# Editing a nanobody against an ArsR-type helix-turn-helix protein

The target is a small protein containing an ArsR-type helix-turn-helix domain, a fold familiar from bacterial transcriptional regulators. The site is a largely helical surface near its C-terminus, together with the adjoining loops.

Target sequence: MQDAADDASELLKALANRHRLLILCQLIDGERSVGQLAEFLGIRDSTVSQHLALLRRDRIIAGRRDGQTIWYRIESEPARNVIAALYGSFCAV

Starting nanobody (VHH): QLQLVESGGGLVQAGGSMRLSCAASRNIATYLVGWHRQAPGKQRELVAKILYSVTFYADSVKGRFTISRDNTKNTVYLQMNSLKVEDTAVYYCAAGTASSPEIYWGQGTQVTVSS

The two are predicted to dock like this:
Amino acid sequence: MQDAADDASELLKALANRHRLLILCQLIDGERSVGQLAEFLGIRDSTVSQHLALLRRDRIIAGRRDGQTIWYRIESEPARNVIAALYGSFCAV
Amino acid sequence: QLQLVESGGGLVQAGGSMRLSCAASRNIATYLVGWHRQAPGKQRELVAKILYSVTFYADSVKGRFTISRDNTKNTVYLQMNSLKVEDTAVYYCAAGTASSPEIYWGQGTQVTVSS
Repeated sequence: MQDAADDASELLKALANRHRLLILCQLIDGERSVGQLAEFLGIRDSTVSQHLALLRRDRIIAGRRDGQTIWYRIESEPARNVIAALYGSFCAV
Repeated sequence: QLQLVESGGGLVQAGGSMRLSCAASRNIATYLVGWHRQAPGKQRELVAKILYSVTFYADSVKGRFTISRDNTKNTVYLQMNSLKVEDTAVYYCAAGTASSPEIYWGQGTQVTVSS
């Protein structure tokens, strides 16, 4: 019980940021590069990269290299489920 | 671009069961897919929706309806049990993704529950 609460709390801390939530929402339906995420969010590549580094460190996302581009995807199933619940709760579908 | 086709509707007696299918023209594994319904003279309302393993249900159908998906067939199902006359409506399938504001809708399938 205590270990699960600690794991959940760490996940929620990583998600408690507007930019990181938006990044993860964009990753729900596919892989994205830093440039694609920056274009969508309307912010600099460097800012996106900082958030991606935090999410990768926490193993919420993973990157795969394809040539000169790194493609990011959600790796953590708990994170995917939380983001899916948030997206499903607030979106009009 | 994405086409959705509902099927499985028809006439059923109250207390009966029915399964609706929403077949997609391509892979929808990453889509939020929902069933909505519209009874005569009423506004369209959400019935159930699914994204990955996360499901949502309207209070009026909880415990009676189950949404599920089969990604190998690009199909989402609505299993309807313990049907009531007030479940009579046209049922629509809808789908969307987080990366686009566009929502795709099917043409609808009529479900009629008789007493």

Numbering runs sequentially along each chain and follows no antibody scheme. All structures and outcomes here are model predictions, and none comes from an experiment.

One side of the target's site is a helix carrying Leu22, Cys25, Gln26 and Ile28, followed by Asp29 in a loop. The other is the last helix, with Arg80, Ala84, Leu86, Tyr87, Gly88 and Phe90, which runs into a tail of Cys91, Ala92 and Val93. The starting nanobody meets this surface with all three CDRs. Each mutant is made from, and compared with, the best design so far, called the parent.

1. Ala98Leu + Ser99Gly + Glu102Lys is expected to hurt. In the parent's CDR3, Ala98 rests on target Tyr87 and makes backbone hydrogen bonds to it and to target Gln26. Binder Ser99 hydrogen-bonds to target Asp29, while Glu102 has no steady partner. The mutant cannot be placed reliably on the target. Losing the serine hydroxyl may weaken that polar network, but the three edits cannot be separated.

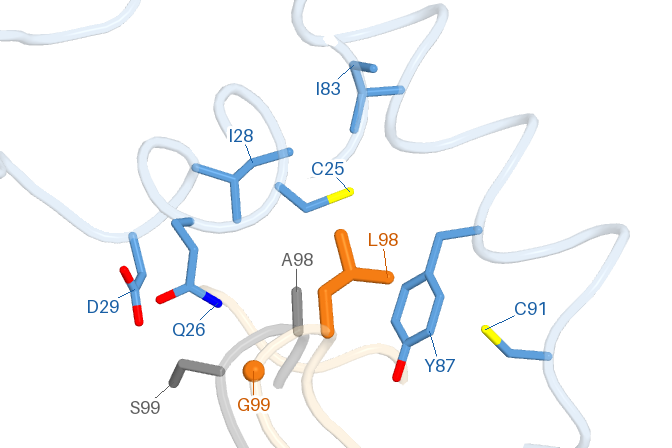
Ala98Leu and Ser99Gly near target Gln26, Asp29 and Tyr87, with old side chains in gray, new ones in orange and target residues in blue. The close-ups each come from a single predicted structure, whose polar contacts are dashed; only those that persist from model to model count as bonds in the text.

2. Thr55Pro + Ala98Leu has a strongly negative predicted effect. Binder Thr55, in CDR2, makes no lasting contact, so a proline there would presumably act by restricting the backbone. The leucine adds bulk where the alanine sits against target Tyr87. No dependable pose emerges to show which edit is responsible.

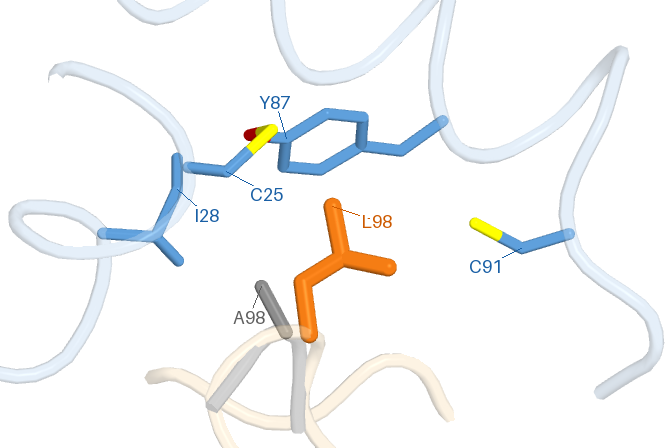
Ala98Leu beside target Cys25, Ile28, Tyr87 and Cys91.

3. Thr30Lys + Gly34Phe is predicted to destabilize the complex severely. Thr30 in CDR1 lies against target Asp29, so a lysine might seem to offer a salt bridge, but the binding mode becomes uncertain. Binder Gly34 only grazes target Val93, and there may be no room for a phenyl ring at a position that has no side chain in the parent.

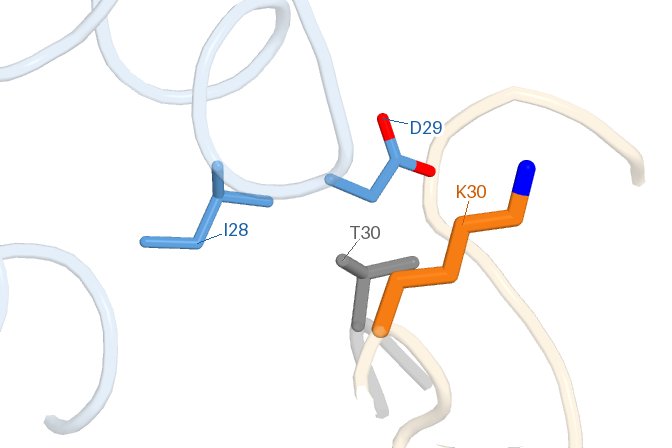
Thr30Lys next to target Ile28 and Asp29.

4. Leu51Ile is predicted to be about neutral, so the parent stays. Either side chain at this CDR2 position lies on target Ala84 and Tyr87, as suits two hydrophobic isomers. Elsewhere, binder Val54 loses its contact with target Ala84 and binder Ser99 its backbone hydrogen bond to target Asp29, at little apparent cost.

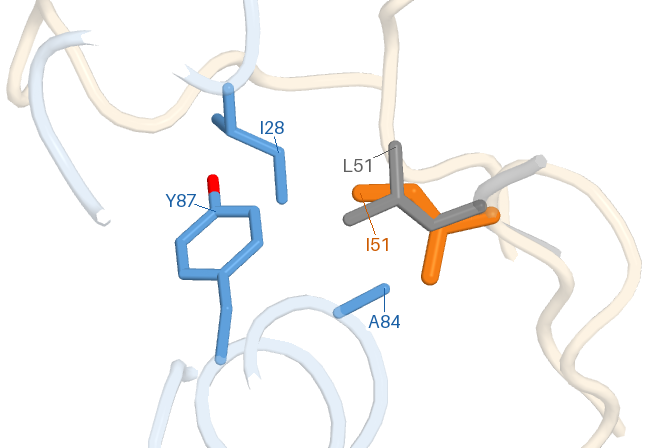
Leu51Ile facing target Ile28, Ala84 and Tyr87.

5. Leu51Trp + Ser99Leu is expected to hurt badly. An indole is probably too large for the leucine's place against target Ala84 and Tyr87, and a leucine at binder position 99 cannot make the serine's side-chain hydrogen bond to target Asp29. Both explanations are inferences, since the mutant has no well-defined pose.

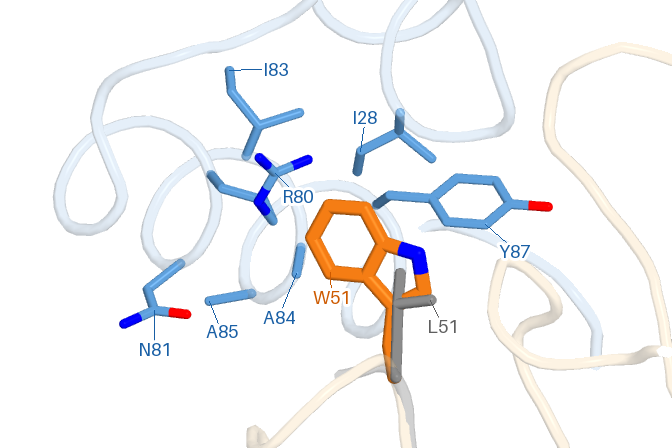
Leu51Trp, laid onto the parent's pose, among target Ile28, Arg80, Ala84 and Tyr87.

6. Leu51Ile + Thr55Pro + Ala98Leu is predicted to stabilize the complex, and all three edits pass into the new parent. Binder Leu98 gives up the alanine's backbone hydrogen bonds and settles into a hydrophobic patch formed by target Cys25, Leu86, Tyr87 and Phe90. Binder Ile51 keeps target Ala84 and Tyr87 and adds Ile28, while Pro55 has no steady contact. The rest of the interface adjusts: binder Ala29 takes over target Asp29 from Thr30, which now makes a backbone hydrogen bond to target Tyr87. Binder Leu32 trades target Gly88 for Cys91, and binder Lys49 loses its bond to that cysteine's backbone. This mutant differs from mutant 2 only by Leu51Ile, which is neutral alone, so the edits appear to depend on one another.

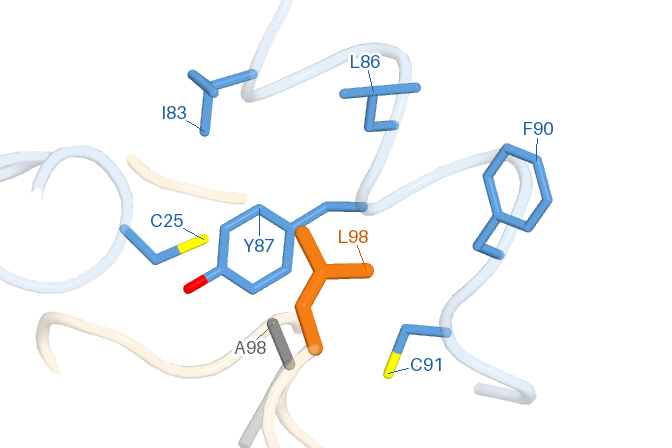
Ala98Leu, with the old binder laid onto the new pose, among target Cys25, Leu86, Tyr87 and Phe90.

7. For Thr97Ser + Leu98Ala + Ile103Val, the predicted effect is strongly negative. All three edits shorten CDR3 side chains. In the parent, Thr97 brushes target Tyr87 and Cys91, Leu98 occupies the hydrophobic patch, and Ile103 covers target Ala92 and Val93. The mutant has no settled pose, plausibly because so much nonpolar surface disappears at once.

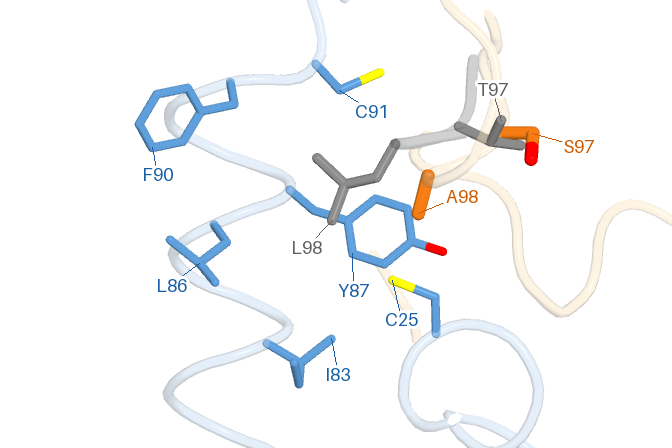
Leu98Ala and Thr97Ser, laid onto the parent's pose, near target Cys25, Tyr87, Phe90 and Cys91.

8. Ile51Phe alone is expected to hurt a great deal. The isoleucine fits among target Ile28, Ala84 and Tyr87, and with phenylalanine the nanobody no longer docks convincingly. Hydrophobicity is evidently not enough here, and a large, flat ring is probably a poor match for the space.

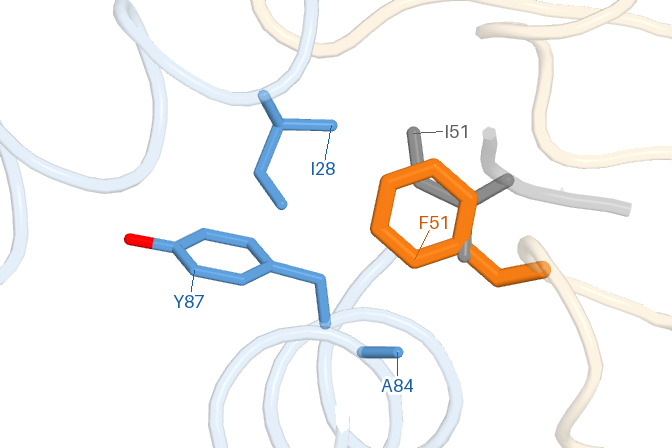
Ile51Phe facing target Ile28, Ala84 and Tyr87.

9. The single reversion Leu98Ala is predicted to destabilize the complex greatly. A methyl group is unlikely to span target Cys25, Leu86, Tyr87 and Phe90 as the leucine does, and no reliable pose remains. This isolates the importance of binder Leu98 in the current parent. Alanine is tolerated in mutant 4, which differs only in having Thr55, so the proline may disfavor the earlier, hydrogen-bonded arrangement.

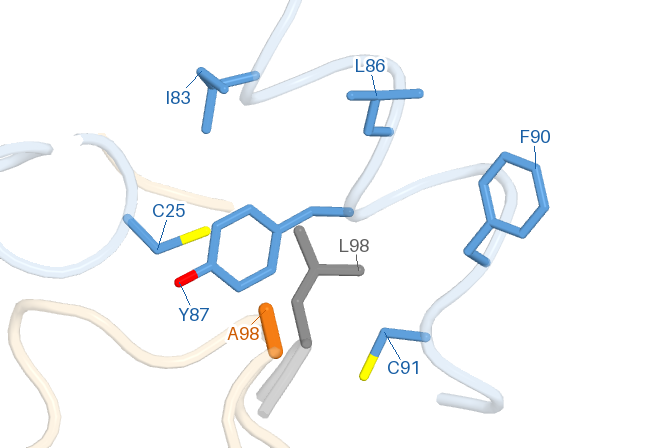
Leu98Ala, laid onto the parent's pose, among target Cys25, Leu86, Tyr87 and Phe90.

10. Ser99Gly + Pro101Asp is expected to help, and both CDR3 edits are carried forward. By now binder Ser99 has left target Asp29 and only skims target Leu22 and Phe40, so unlike in mutant 1 it has no hydrogen bond to the target to lose. The glycine lightly touches target Arg18 and Leu22, and neither residue at binder position 101 has a steady partner. Two contacts drop away, binder Ala29 with target Asp29 and binder Ile103 with target Val93. The contacts do not explain the gain, though a more flexible loop might accommodate Leu98 with less strain.

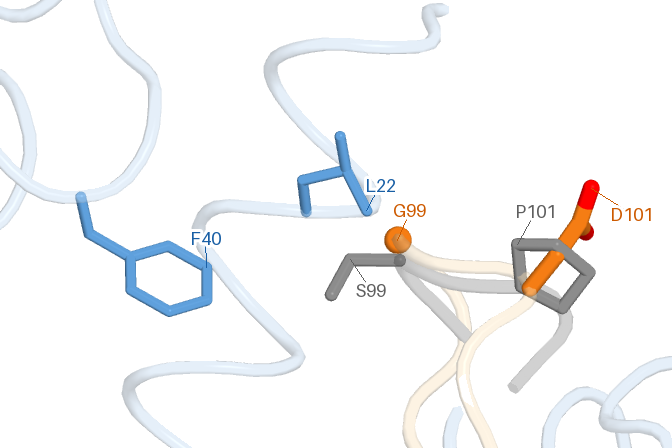
Ser99Gly and Pro101Asp with target Leu22 and Phe40.

11. Leu32Val + Tyr52Phe + Gly96Ala has a large negative predicted effect. Here there is still a pose to inspect. Val32 in CDR1 keeps the leucine's partners, target Tyr87, Cys91 and Val93, and Ala96 in CDR3 stays in marginal contact with the tail. In CDR2, Phe52 holds on to target Ile28 but moves from Asp29 and Arg80 to the less polar Ile83, Ala84 and Tyr87. Binder Thr97 gains a hydrogen bond to target Tyr87, and binder Leu98 reaches target Cys91. Against that, binder Lys49 loses its hydrogen bonds to the backbone of target Gly88 and Val93, and binder Ile51 loses target Ile28. These losses may outweigh the gains, though no single edit can be blamed.

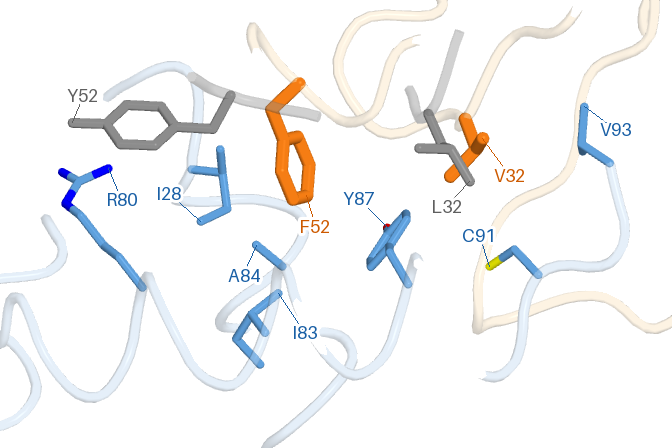
Tyr52Phe and Leu32Val with target Ile28, Arg80, Ala84, Tyr87, Cys91 and Val93.

12. Leu32Tyr + Ala94Ile + Ala95Tyr is predicted to destabilize the complex severely. Binder Leu32 already sits against target Tyr87, Cys91 and Val93, and the two alanines at the base of CDR3 just reach that valine. Three larger side chains could crowd the target's tail or disturb the nanobody's own packing, but there is no trustworthy pose to decide between these.

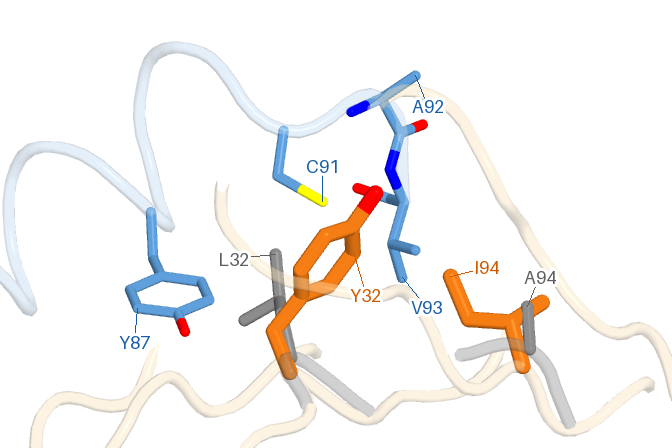
Leu32Tyr and Ala94Ile, laid onto the parent's pose, near target Tyr87, Cys91, Ala92 and Val93.

13. With Leu32Phe + Ile103Val, the predicted effect is strongly negative. One edit puts a ring in the leucine's place among target Tyr87, Cys91 and Val93, and the other trims the side chain lying on target Ala92. The placement becomes uncertain. As with mutant 12, an aromatic residue at binder position 32 may be too bulky, although neither mutant tests it alone.

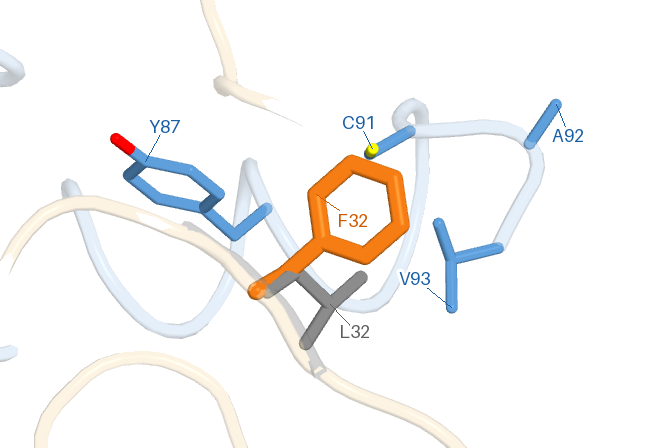
Leu32Phe, laid onto the parent's pose, near target Tyr87, Cys91, Ala92 and Val93.

14. Ala94Met + Gly96Val + Ile103Trp is expected to hurt greatly. All three CDR3 positions face the target's tail: Ala94 and Gly96 graze it, and Ile103 rests on target Ala92. Enlarging them together leaves no credible pose. Light contact need not mean spare room, and the glycine may also permit a backbone shape that valine resists.

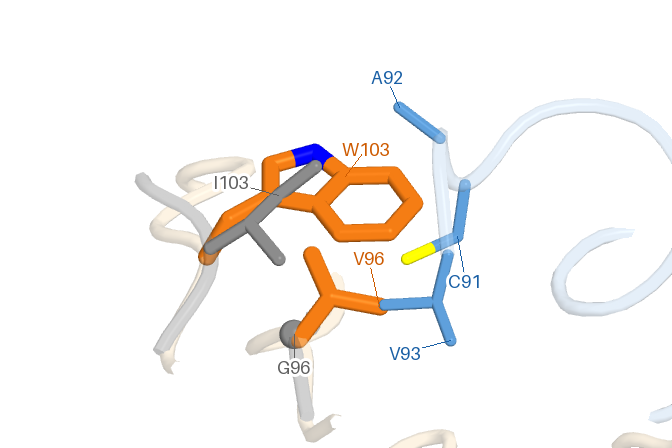
Ile103Trp and Gly96Val, laid onto the parent's pose, beside target Cys91, Ala92 and Val93.

15. Ala29His + Ala95Ile is predicted to be strongly destabilizing. Both binder alanines make only glancing contact, Ala29 with target Ile28 and Asp29, and Ala95 with target Val93. Histidine could in principle hydrogen-bond to the aspartate, but the mutant does not dock reliably. Such slight contacts say little about why, though crowding at the base of CDR3 is one possibility.

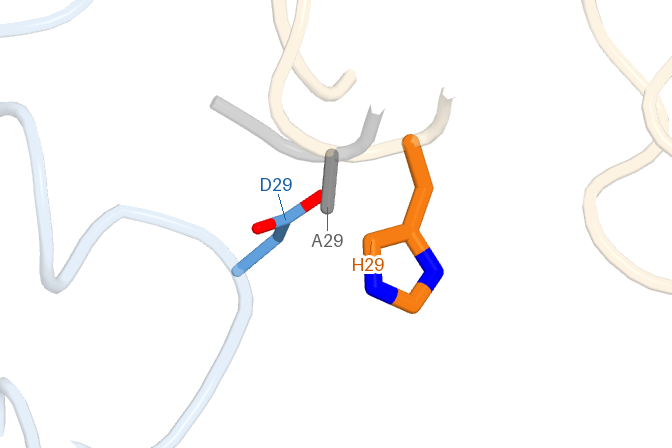
Ala29His next to target Asp29.

16. The reversion Ile51Leu has a large negative predicted effect. The parent's isoleucine touches target Ile28, Ala84 and Tyr87, and merely moving its branch point costs the complex a defined pose. The two isomers are interchangeable in mutant 4, yet this result agrees with the contrast between mutants 2 and 6. The β-branched shape seems to matter once the binder carries Pro55 and Leu98.

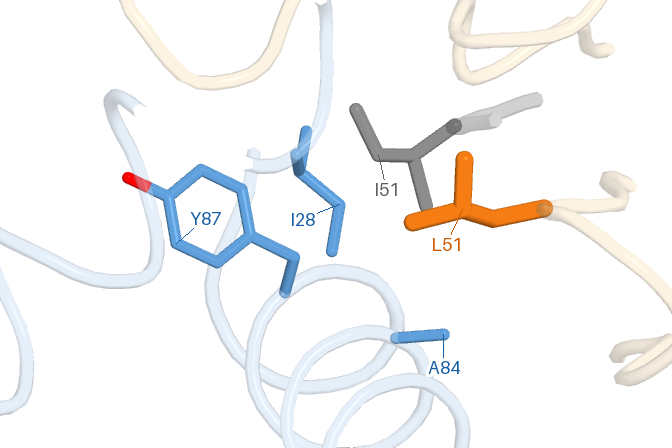
Ile51Leu facing target Ile28, Ala84 and Tyr87.

17. Thr30Arg + Ala95Tyr is expected to hurt badly. Binder Thr30 lies against target Gln26 and makes a backbone hydrogen bond to target Tyr87, while binder Ala95 just reaches target Val93. No clear pose survives. The long arginine may disrupt that close fit despite the acidic target Asp29 nearby, or the tyrosine, also present in mutant 12, may be responsible.

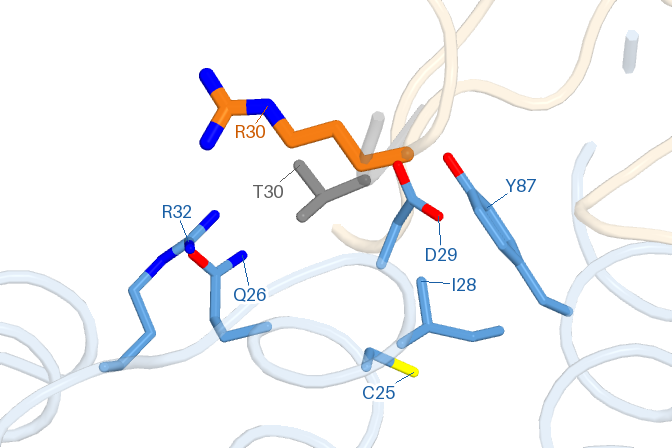
Thr30Arg among target Gln26, Asp29, Arg32 and Tyr87.

18. Ser53Lys has a positive predicted effect and is kept. Neither residue at this CDR2 position makes a steady contact, and the serine's original hydrogen bond to target Asn81 is already absent in the parent. The gain belongs to this one edit, but the contacts do not account for it. Longer-range electrostatics or an effect on the loop's shape are only conjectures.

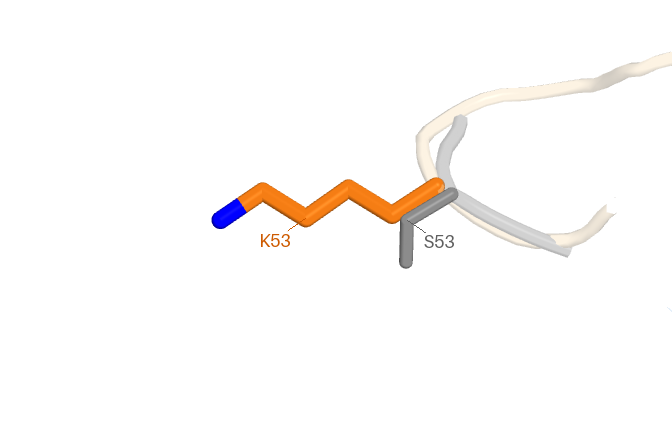
Ser53Lys, with no target residue close enough to be drawn.

The best design is mutant 18, which carries Leu51Ile + Ser53Lys + Thr55Pro + Ala98Leu + Ser99Gly + Pro101Asp. Together these edits are predicted to stabilize the complex greatly relative to the start, and the interface is modelled with confidence.

Final nanobody: QLQLVESGGGLVQAGGSMRLSCAASRNIATYLVGWHRQAPGKQRELVAKIIYKVPFYADSVKGRFTISRDNTKNTVYLQMNSLKVEDTAVYYCAAGTLGSDEIYWGQGTQVTVSS

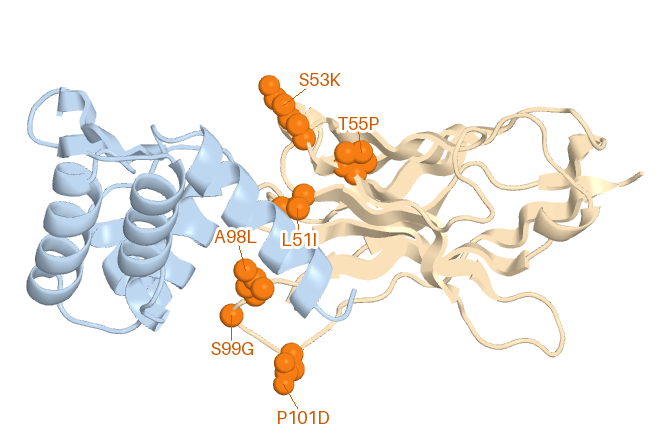
The whole final complex, with the target in pale blue, the binder in pale orange and the side chains that differ from the start as orange spheres.

Against this target, the predictions favor medium-sized aliphatic side chains gathered around its Tyr87. The firmest cases, each tested by a single reversion, are leucine at binder position 98, against target Cys25, Leu86, Tyr87 and Phe90, and isoleucine at position 51, against target Ile28, Ala84 and Tyr87. They are favored together, in a background that includes Pro55, whose own benefit is unproven. Binder Leu32 and Ile103 extend the nonpolar surface over the target's tail, binder Val54 and Phe56 lie along its last helix, and binder Tyr52 spans target Ile28, Asp29 and Arg80.

A few hydrogen bonds frame this core: binder Lys49 to the backbone of target Gly88 and Val93, the backbone of binder Thr30 to target Tyr87, and the nanobody's framework Asn71 to target Asp29. Lys53 and the pair Gly99 and Asp101 are also favored in the binder, despite making little or no contact.

The predictions argue against shrinking binder Leu98, or replacing Ile51 with an aromatic residue or, in this background, even leucine. On the weaker evidence of combined edits, they also favor keeping binder positions 34 and 94 to 96 small, retaining Leu32, Tyr52 and Ile103, and avoiding long basic side chains at position 30.